The target is a ribosomal-protein-alanine N-acetyltransferase from Bacillaceae, a type of enzyme that acetylates the amino terminus of a ribosomal protein.

Target sequence: MDDQQYIFKKMTQQQAEEIAYKWHYPGEYSFYDMEADEEDLEEFLDADQRADDYYVVEENGQLMGFFNFHQKQNGKVEIGLGMKPEYTGKGRGLDFLQAGLELAIKTYCPSAVTLSVAAFNKRAIRLYQKAGFVVVGTFIQNTNGGSYDFVSMEWKLRE

Starting sequence of the 86-residue minibinder: MSEEDFEGRLEVYVRDDEDRRLAEDVSAEELESRPFRLFVSVRGRDPETGEPYFRIGLRSREPRRFTAEEVARIRREVLERVRRER

The predicted pose of the binder on its target:
Amino acid sequence: MDDQQYIFKKMTQQQAEEIAYKWHYPGEYSFYDMEADEEDLEEFLDADQRADDYYVVEENGQLMGFFNFHQKQNGKVEIGLGMKPEYTGKGRGLDFLQAGLELAIKTYCPSAVTLSVAAFNKRAIRLYQKAGFVVVGTFIQNTNGGSYDFVSMEWKLRE
Amino acid sequence: MSEEDFEGRLEVYVRDDEDRRLAEDVSAEELESRPFRLFVSVRGRDPETGEPYFRIGLRSREPRRFTAEEVARIRREVLERVRRER
């Protein structure tokens, strides 16, 4: 049985810059490089826009991922997340996601957690479904120089 | 108790498909009777910077049965680690 320990800390400017400029995903997953979406990049690099809602995730003292949280007026929290490229594809996504969900619960006490994911990313959608998210809608977004289908997903808390 | 041994809060949780409960609120009989996922969370402050942090540990990738003794050992191990990191 594995013992997975994740340390969540507020993201520093230096860490934001590392993630934004040095994390590059292979193939079609380069869609998720921060530099591929100027609006996301601007928010990521601006300390005032990040506020206290952007976290890095460390394992054994090493930066391995991040989460961001956006509280909604309806009591829900929308999340964004990413694992450092070298940590992806190694069967760690579910544990990583579940740790970030626990942080969201403890920090924001939300009625539900939401996310959006590009429709082509079937692996991520299956991962979110395994964690208990359900599809609640779809939409088209202009980003990364094109129009892309997105899936909206929601995890309701039952506490 | 142990959560007051450091500046912060230690919690051990179990989850199944229906519920999320503090492990201390689940009887030894129930813990051993069915599978749970076990989580440990610590909220504290970095001793060098003073900044708040949140540590989350997962003690299995898949649901499994835990004994009350195993849960108690896990709690002690986490407390010892947190004390060493102060």

The site on the target consists mainly of a strand running from Q4 to K10 and a helix carrying D95, Q98, A99, E102, L103, I105 and K106, with D3, W155 and a few other residues nearby. All structures and outcomes described here come from computation, and none has been checked by experiment.

Each variant is made from the current lead and compared with it. The starting design holds that role at the outset, although the calculation cannot place it reliably on the target.

## Variant 1: R20K and R59E

Combining R20K in the binder's second strand with R59E in a loop is disfavored by the calculation. The first mutation keeps a positive charge and the second reverses one. Neither design has a dependable pose, so contacts cannot explain the result.

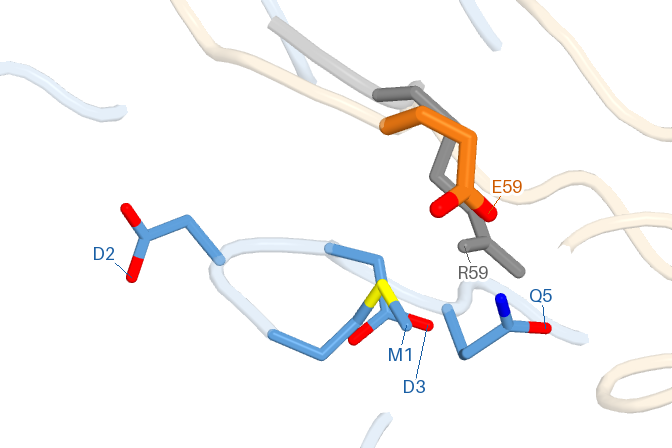
R59E is shown with target M1, D2, D3 and Q5, with the old side chain in gray, the new one in orange and target residues in blue. These views use one predicted model apiece and draw its polar contacts as dashes; only those that persist from model to model count as bonds in the text.

## Variant 2: F54L and I56T

F54L and I56T, both in the binder's fourth strand, are together disfavored. Leucine replaces an aromatic ring, while threonine keeps isoleucine's branching but is smaller and more polar. The strand loses nonpolar surface, though without a reliable pose the effect on the interface is unknown.

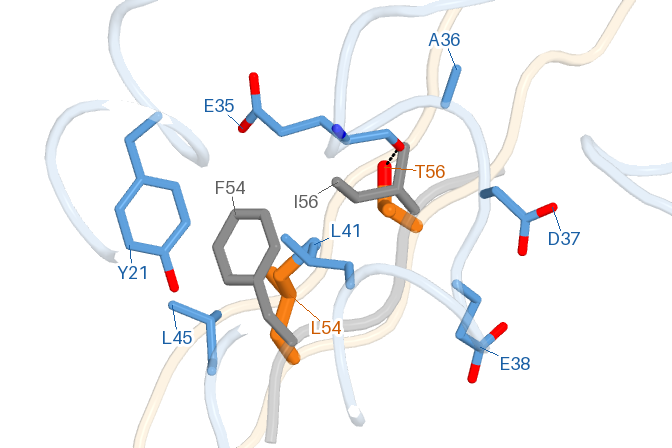
F54L and I56T appear with target Y21, E38, L41 and L45, the old binder overlaid on the new pose.

## Variant 3: R15E and R20V

With R15E in the first strand and R20V in the second, the binder ranks below the current lead. Two positive side chains give way to an acid and a small hydrophobic group. The placement remains uncertain, and the two effects cannot be separated.

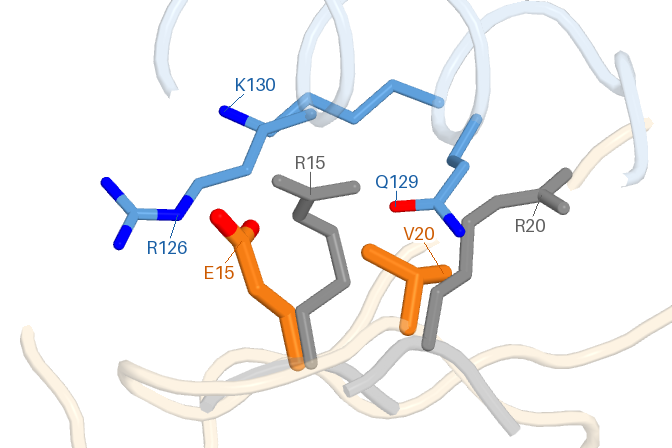
R15E and R20V appear with target R126, Q129 and K130, the old binder overlaid on the new pose.

## Variant 4: R15P

R15P on its own is disfavored. Proline lacks a backbone amide hydrogen and often disrupts strand pairing, so it may disturb the binder's first strand. Losing the arginine could also matter, as it could in variant 3, but there are no trustworthy contacts to test either idea.

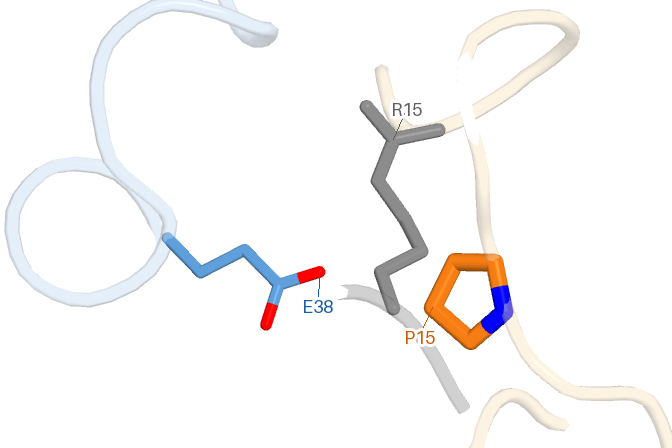
R15P is drawn with target E38, the old binder superimposed on the new pose.

## Variant 5: D46K and R81V

D46K, in the binder's third strand, and R81V, in its third helix, make a pair that the calculation disfavors. One reverses a charge, and the other introduces a branched residue that generally suits helices poorly. The complex is too uncertain to show which matters.

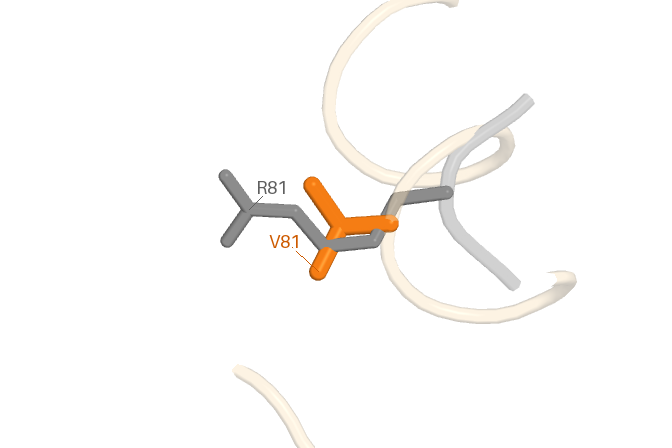
R81V is shown with the old binder overlaid on the new pose and no target residue near enough to draw.

## Variant 6: S60Y

The loop mutation S60Y leaves the ranking essentially unchanged. A large aromatic side chain seems tolerated in place of the binder's serine, but no convincing pose results, and the mutation is not kept.

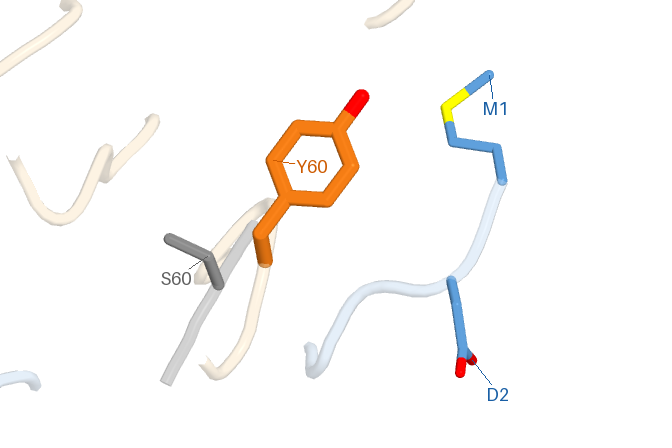
S60Y is shown with target M1 and D2.

## Variant 7: S41T and I56K

S41T and I56K are disfavored in combination. Threonine adds a methyl group to the binder's third strand, and lysine puts a charge at a hydrophobic position in the fourth. As in variant 2, losing the isoleucine may be costly, but neither variant isolates it or gives a reliable pose.

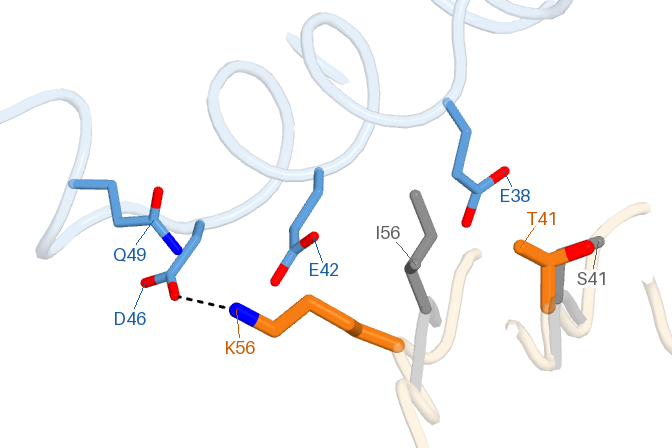
S41T and I56K appear with target E38, E42, D46 and Q49, the old binder overlaid on the new pose.

## Variant 8: Y13K and S60N

Pairing Y13K with S60N lowers the ranking. The binder's first strand trades an aromatic ring for a flexible, charged chain, while the loop position stays polar. With the binding mode unresolved, the cause remains open.

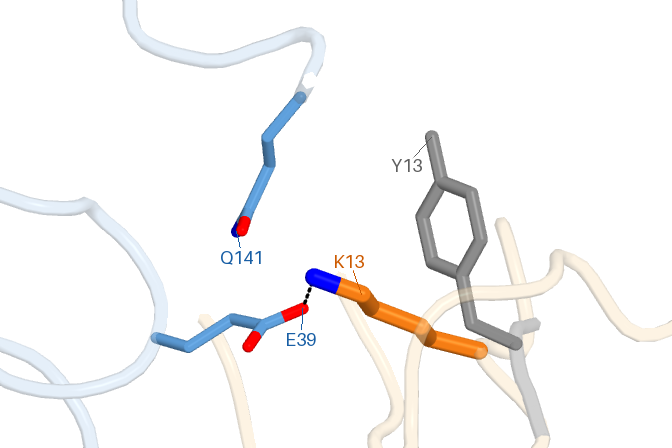
Y13K is drawn with target E39 and Q141, the old binder superimposed on the new pose.

## Variant 9: F39N

F39N, in the binder's third strand, is disfavored by the calculation. Asparagine is smaller, more polar and less suited to strands than phenylalanine. Lost hydrophobic packing is a plausible reason, inferred from chemistry alone because neither design docks convincingly.

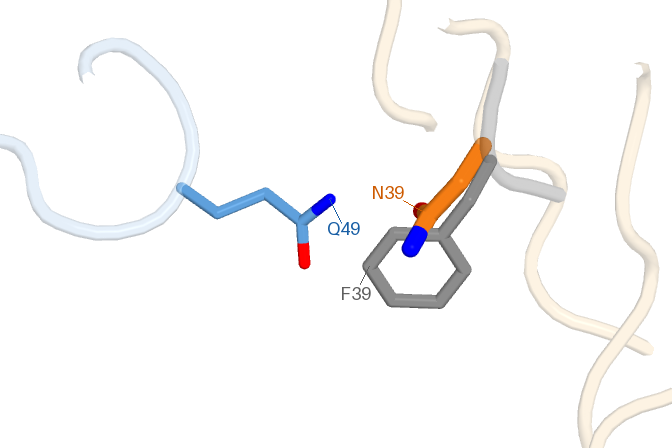
F39N appears with target Q49, the old binder overlaid on the new pose.

## Variant 10: R37I

The single mutation R37I is disfavored. It replaces a long, charged side chain in the binder's third strand with a branched hydrophobic one. No dependable contacts are available to account for the decline.

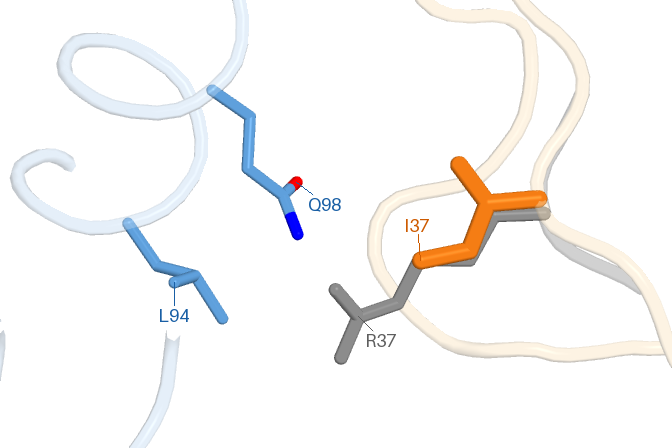
R37I is shown with target L94 and Q98.

## Variant 11: F54S and L58H

A binder carrying F54S and L58H falls behind the current lead. Both mutations make the fourth strand more polar, as do I56T and I56K in earlier variants. The pattern suggests that this strand needs hydrophobic side chains, although the poses are uncertain and all these mutations come in pairs.

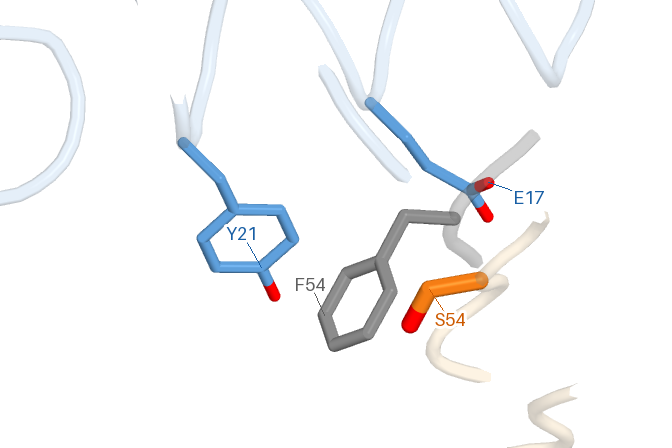
F54S is drawn with target E17 and Y21, the old binder superimposed on the new pose.

## Variant 12: R37Q

R37Q is neither favored nor disfavored, and the starting design remains the current lead. The pose is still unresolved, but comparison with R37I suggests that binder position 37 needs a flexible, polar side chain more than it needs a charge.

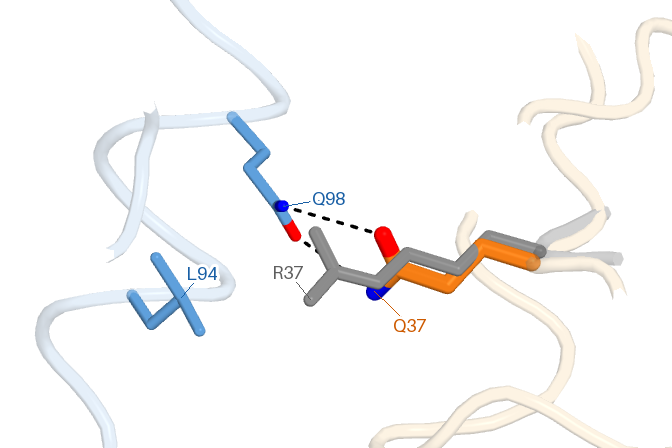
R37Q is shown with target L94 and Q98.

## Variant 13: D19G and F54I

D19G and F54I together are favored by the calculation, and both pass into the current lead. The binder now takes a well-defined position on the target. In its fourth strand, I54 forms a backbone-to-backbone hydrogen bond with target F8 and rests against target L103. In its second strand, G19 only grazes target L157 and R158.

Isoleucine branches close to the backbone and favors strand geometry, so it may support pairing with the target strand while offering a hydrophobic surface to the helix. Glycine removes a charge and frees the backbone, which could also help. Neither mutation is tried alone, so the gain belongs to the pair.

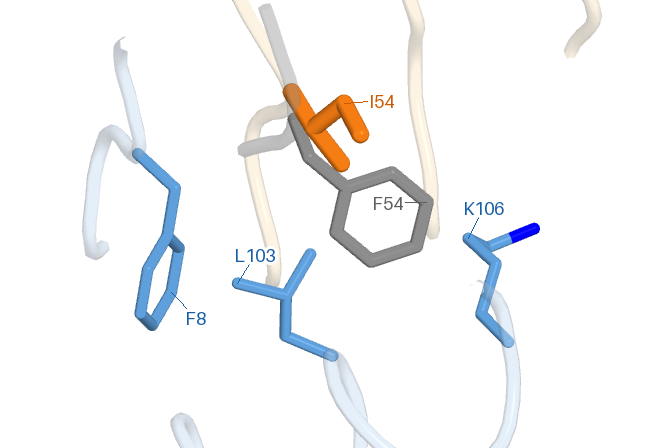
F54I is shown with target F8, L103 and K106.

## Variant 14: E11D and I54H

E11D combined with I54H is strongly disfavored, and neither is kept. In the current lead, E11 of the binder's first strand forms a salt bridge with target K106, while binder I54 meets target F8 and L103. The variant can no longer be placed with confidence.

Aspartate keeps the charge but may be too short to reach the lysine, and histidine's polar ring may fit poorly against the leucine. Either change, or both, could be responsible.

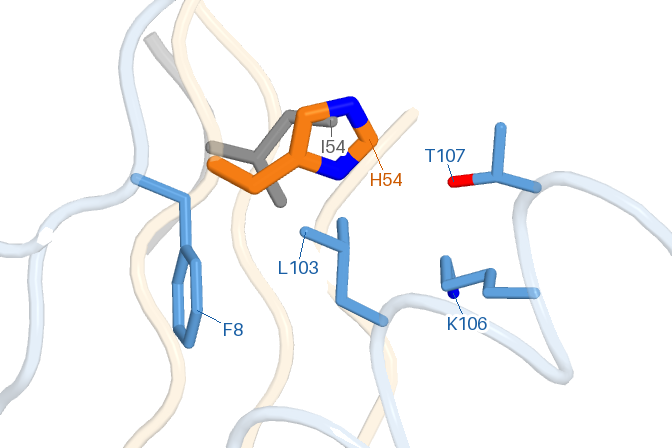
I54H is shown with target F8, L103, K106 and T107.

## Variant 15: R59P

The loop mutation R59P is favored and joins D19G and F54I in the current lead. Binder R59 lies against target D3 and forms a salt bridge with it, whereas P59 only brushes target M1, D2 and D3. Elsewhere, binder E51 gains contact with target K9, binder Y13 loses a hydrogen bond to target E102, and binder R20 no longer sits near the like charge of target K106.

The local contacts do not explain the gain, since a salt bridge is given up. Proline may hold the loop in a useful shape, and reduced repulsion at target K106 may contribute.

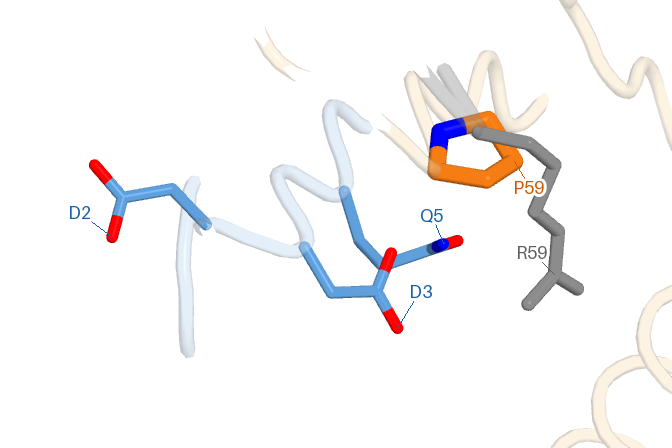
R59P is shown with target D2, D3 and Q5.

## Variant 16: R20L

R20L, in the binder's second strand, is strongly favored by the calculation and is carried forward. The arginine forms a salt bridge with target E102 and leans on target I105. Leucine gives up the salt bridge and nestles against both I105 and K106 of the target helix.

Other contacts shift too. Binder Y13 now meets target K106, and binder R15 meets target I105, while binder E11 loses its salt bridge to target K106. Binder R37 loses its salt bridge to target D95 and exchanges a hydrogen bond with target Q98 for packing against it.

Target I105 and the hydrocarbon stem of K106 probably form a nonpolar patch that suits leucine better than a positive side chain. R20V is also hydrophobic, but its poor outcome in variant 3 comes alongside R15E and in a binder with no settled pose, so it is not a clean comparison.

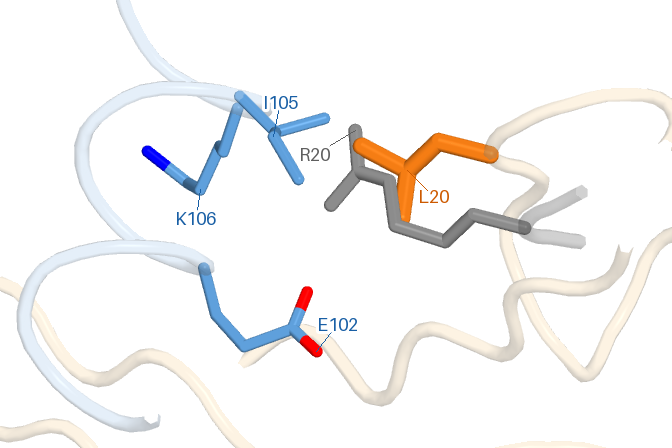
R20L is shown with target E102, I105 and K106.

## What the target asks of a binder

The best design is variant 16, which carries D19G, R20L, F54I and R59P. It ranks far above the start and has a confidently predicted interface.

Final sequence: MSEEDFEGRLEVYVRDDEGLRLAEDVSAEELESRPFRLFVSVRGRDPETGEPYIRIGLPSREPRRFTAEEVARIRREVLERVRRER

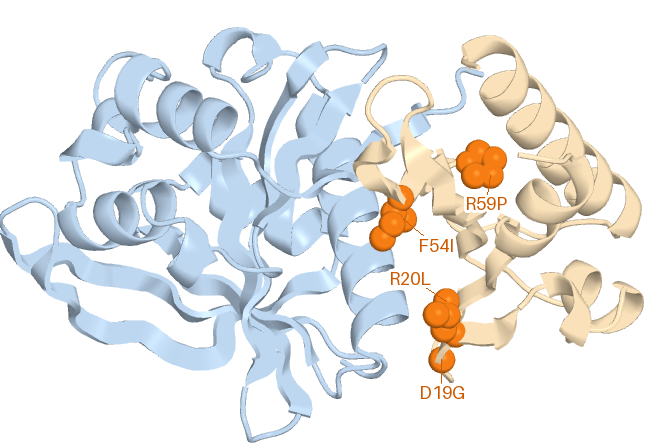
The final complex shows the target in pale blue, the binder in pale orange and the side chains that differ from the start as orange spheres.

The predictions favor a binder strand that pairs with the target's amino-terminal strand. Binder I54, I56 and L58 form backbone hydrogen bonds with target F8, Y6 and Q4, respectively, and their aliphatic side chains cover the target helix around A99 and L103. Binder Y53 and R55 add packing against target I7.

Farther along the helix, the favored design uses nonpolar and aromatic side chains. Leucine at binder position 20, against target I105 and K106, has the strongest support from a single mutation. Binder Y13 and F39 also lie against K106. Charged residues complete the modelled interface, with binder R15, D46, R61 and R81 forming salt bridges to target E102, K9, D95 and D3, respectively. The predictions also favor a flexible polar residue at binder position 37, beside target Q98, and proline in the loop at 59.

The changes to avoid, by the same calculations, are proline at binder position 15, isoleucine at 37 and asparagine at 39. Polar replacements at 54, 56 and 58 also look unfavorable, though that evidence comes only from paired mutations. Not every salt bridge needs preserving, since the predictions favor giving one up at both position 20 and position 59.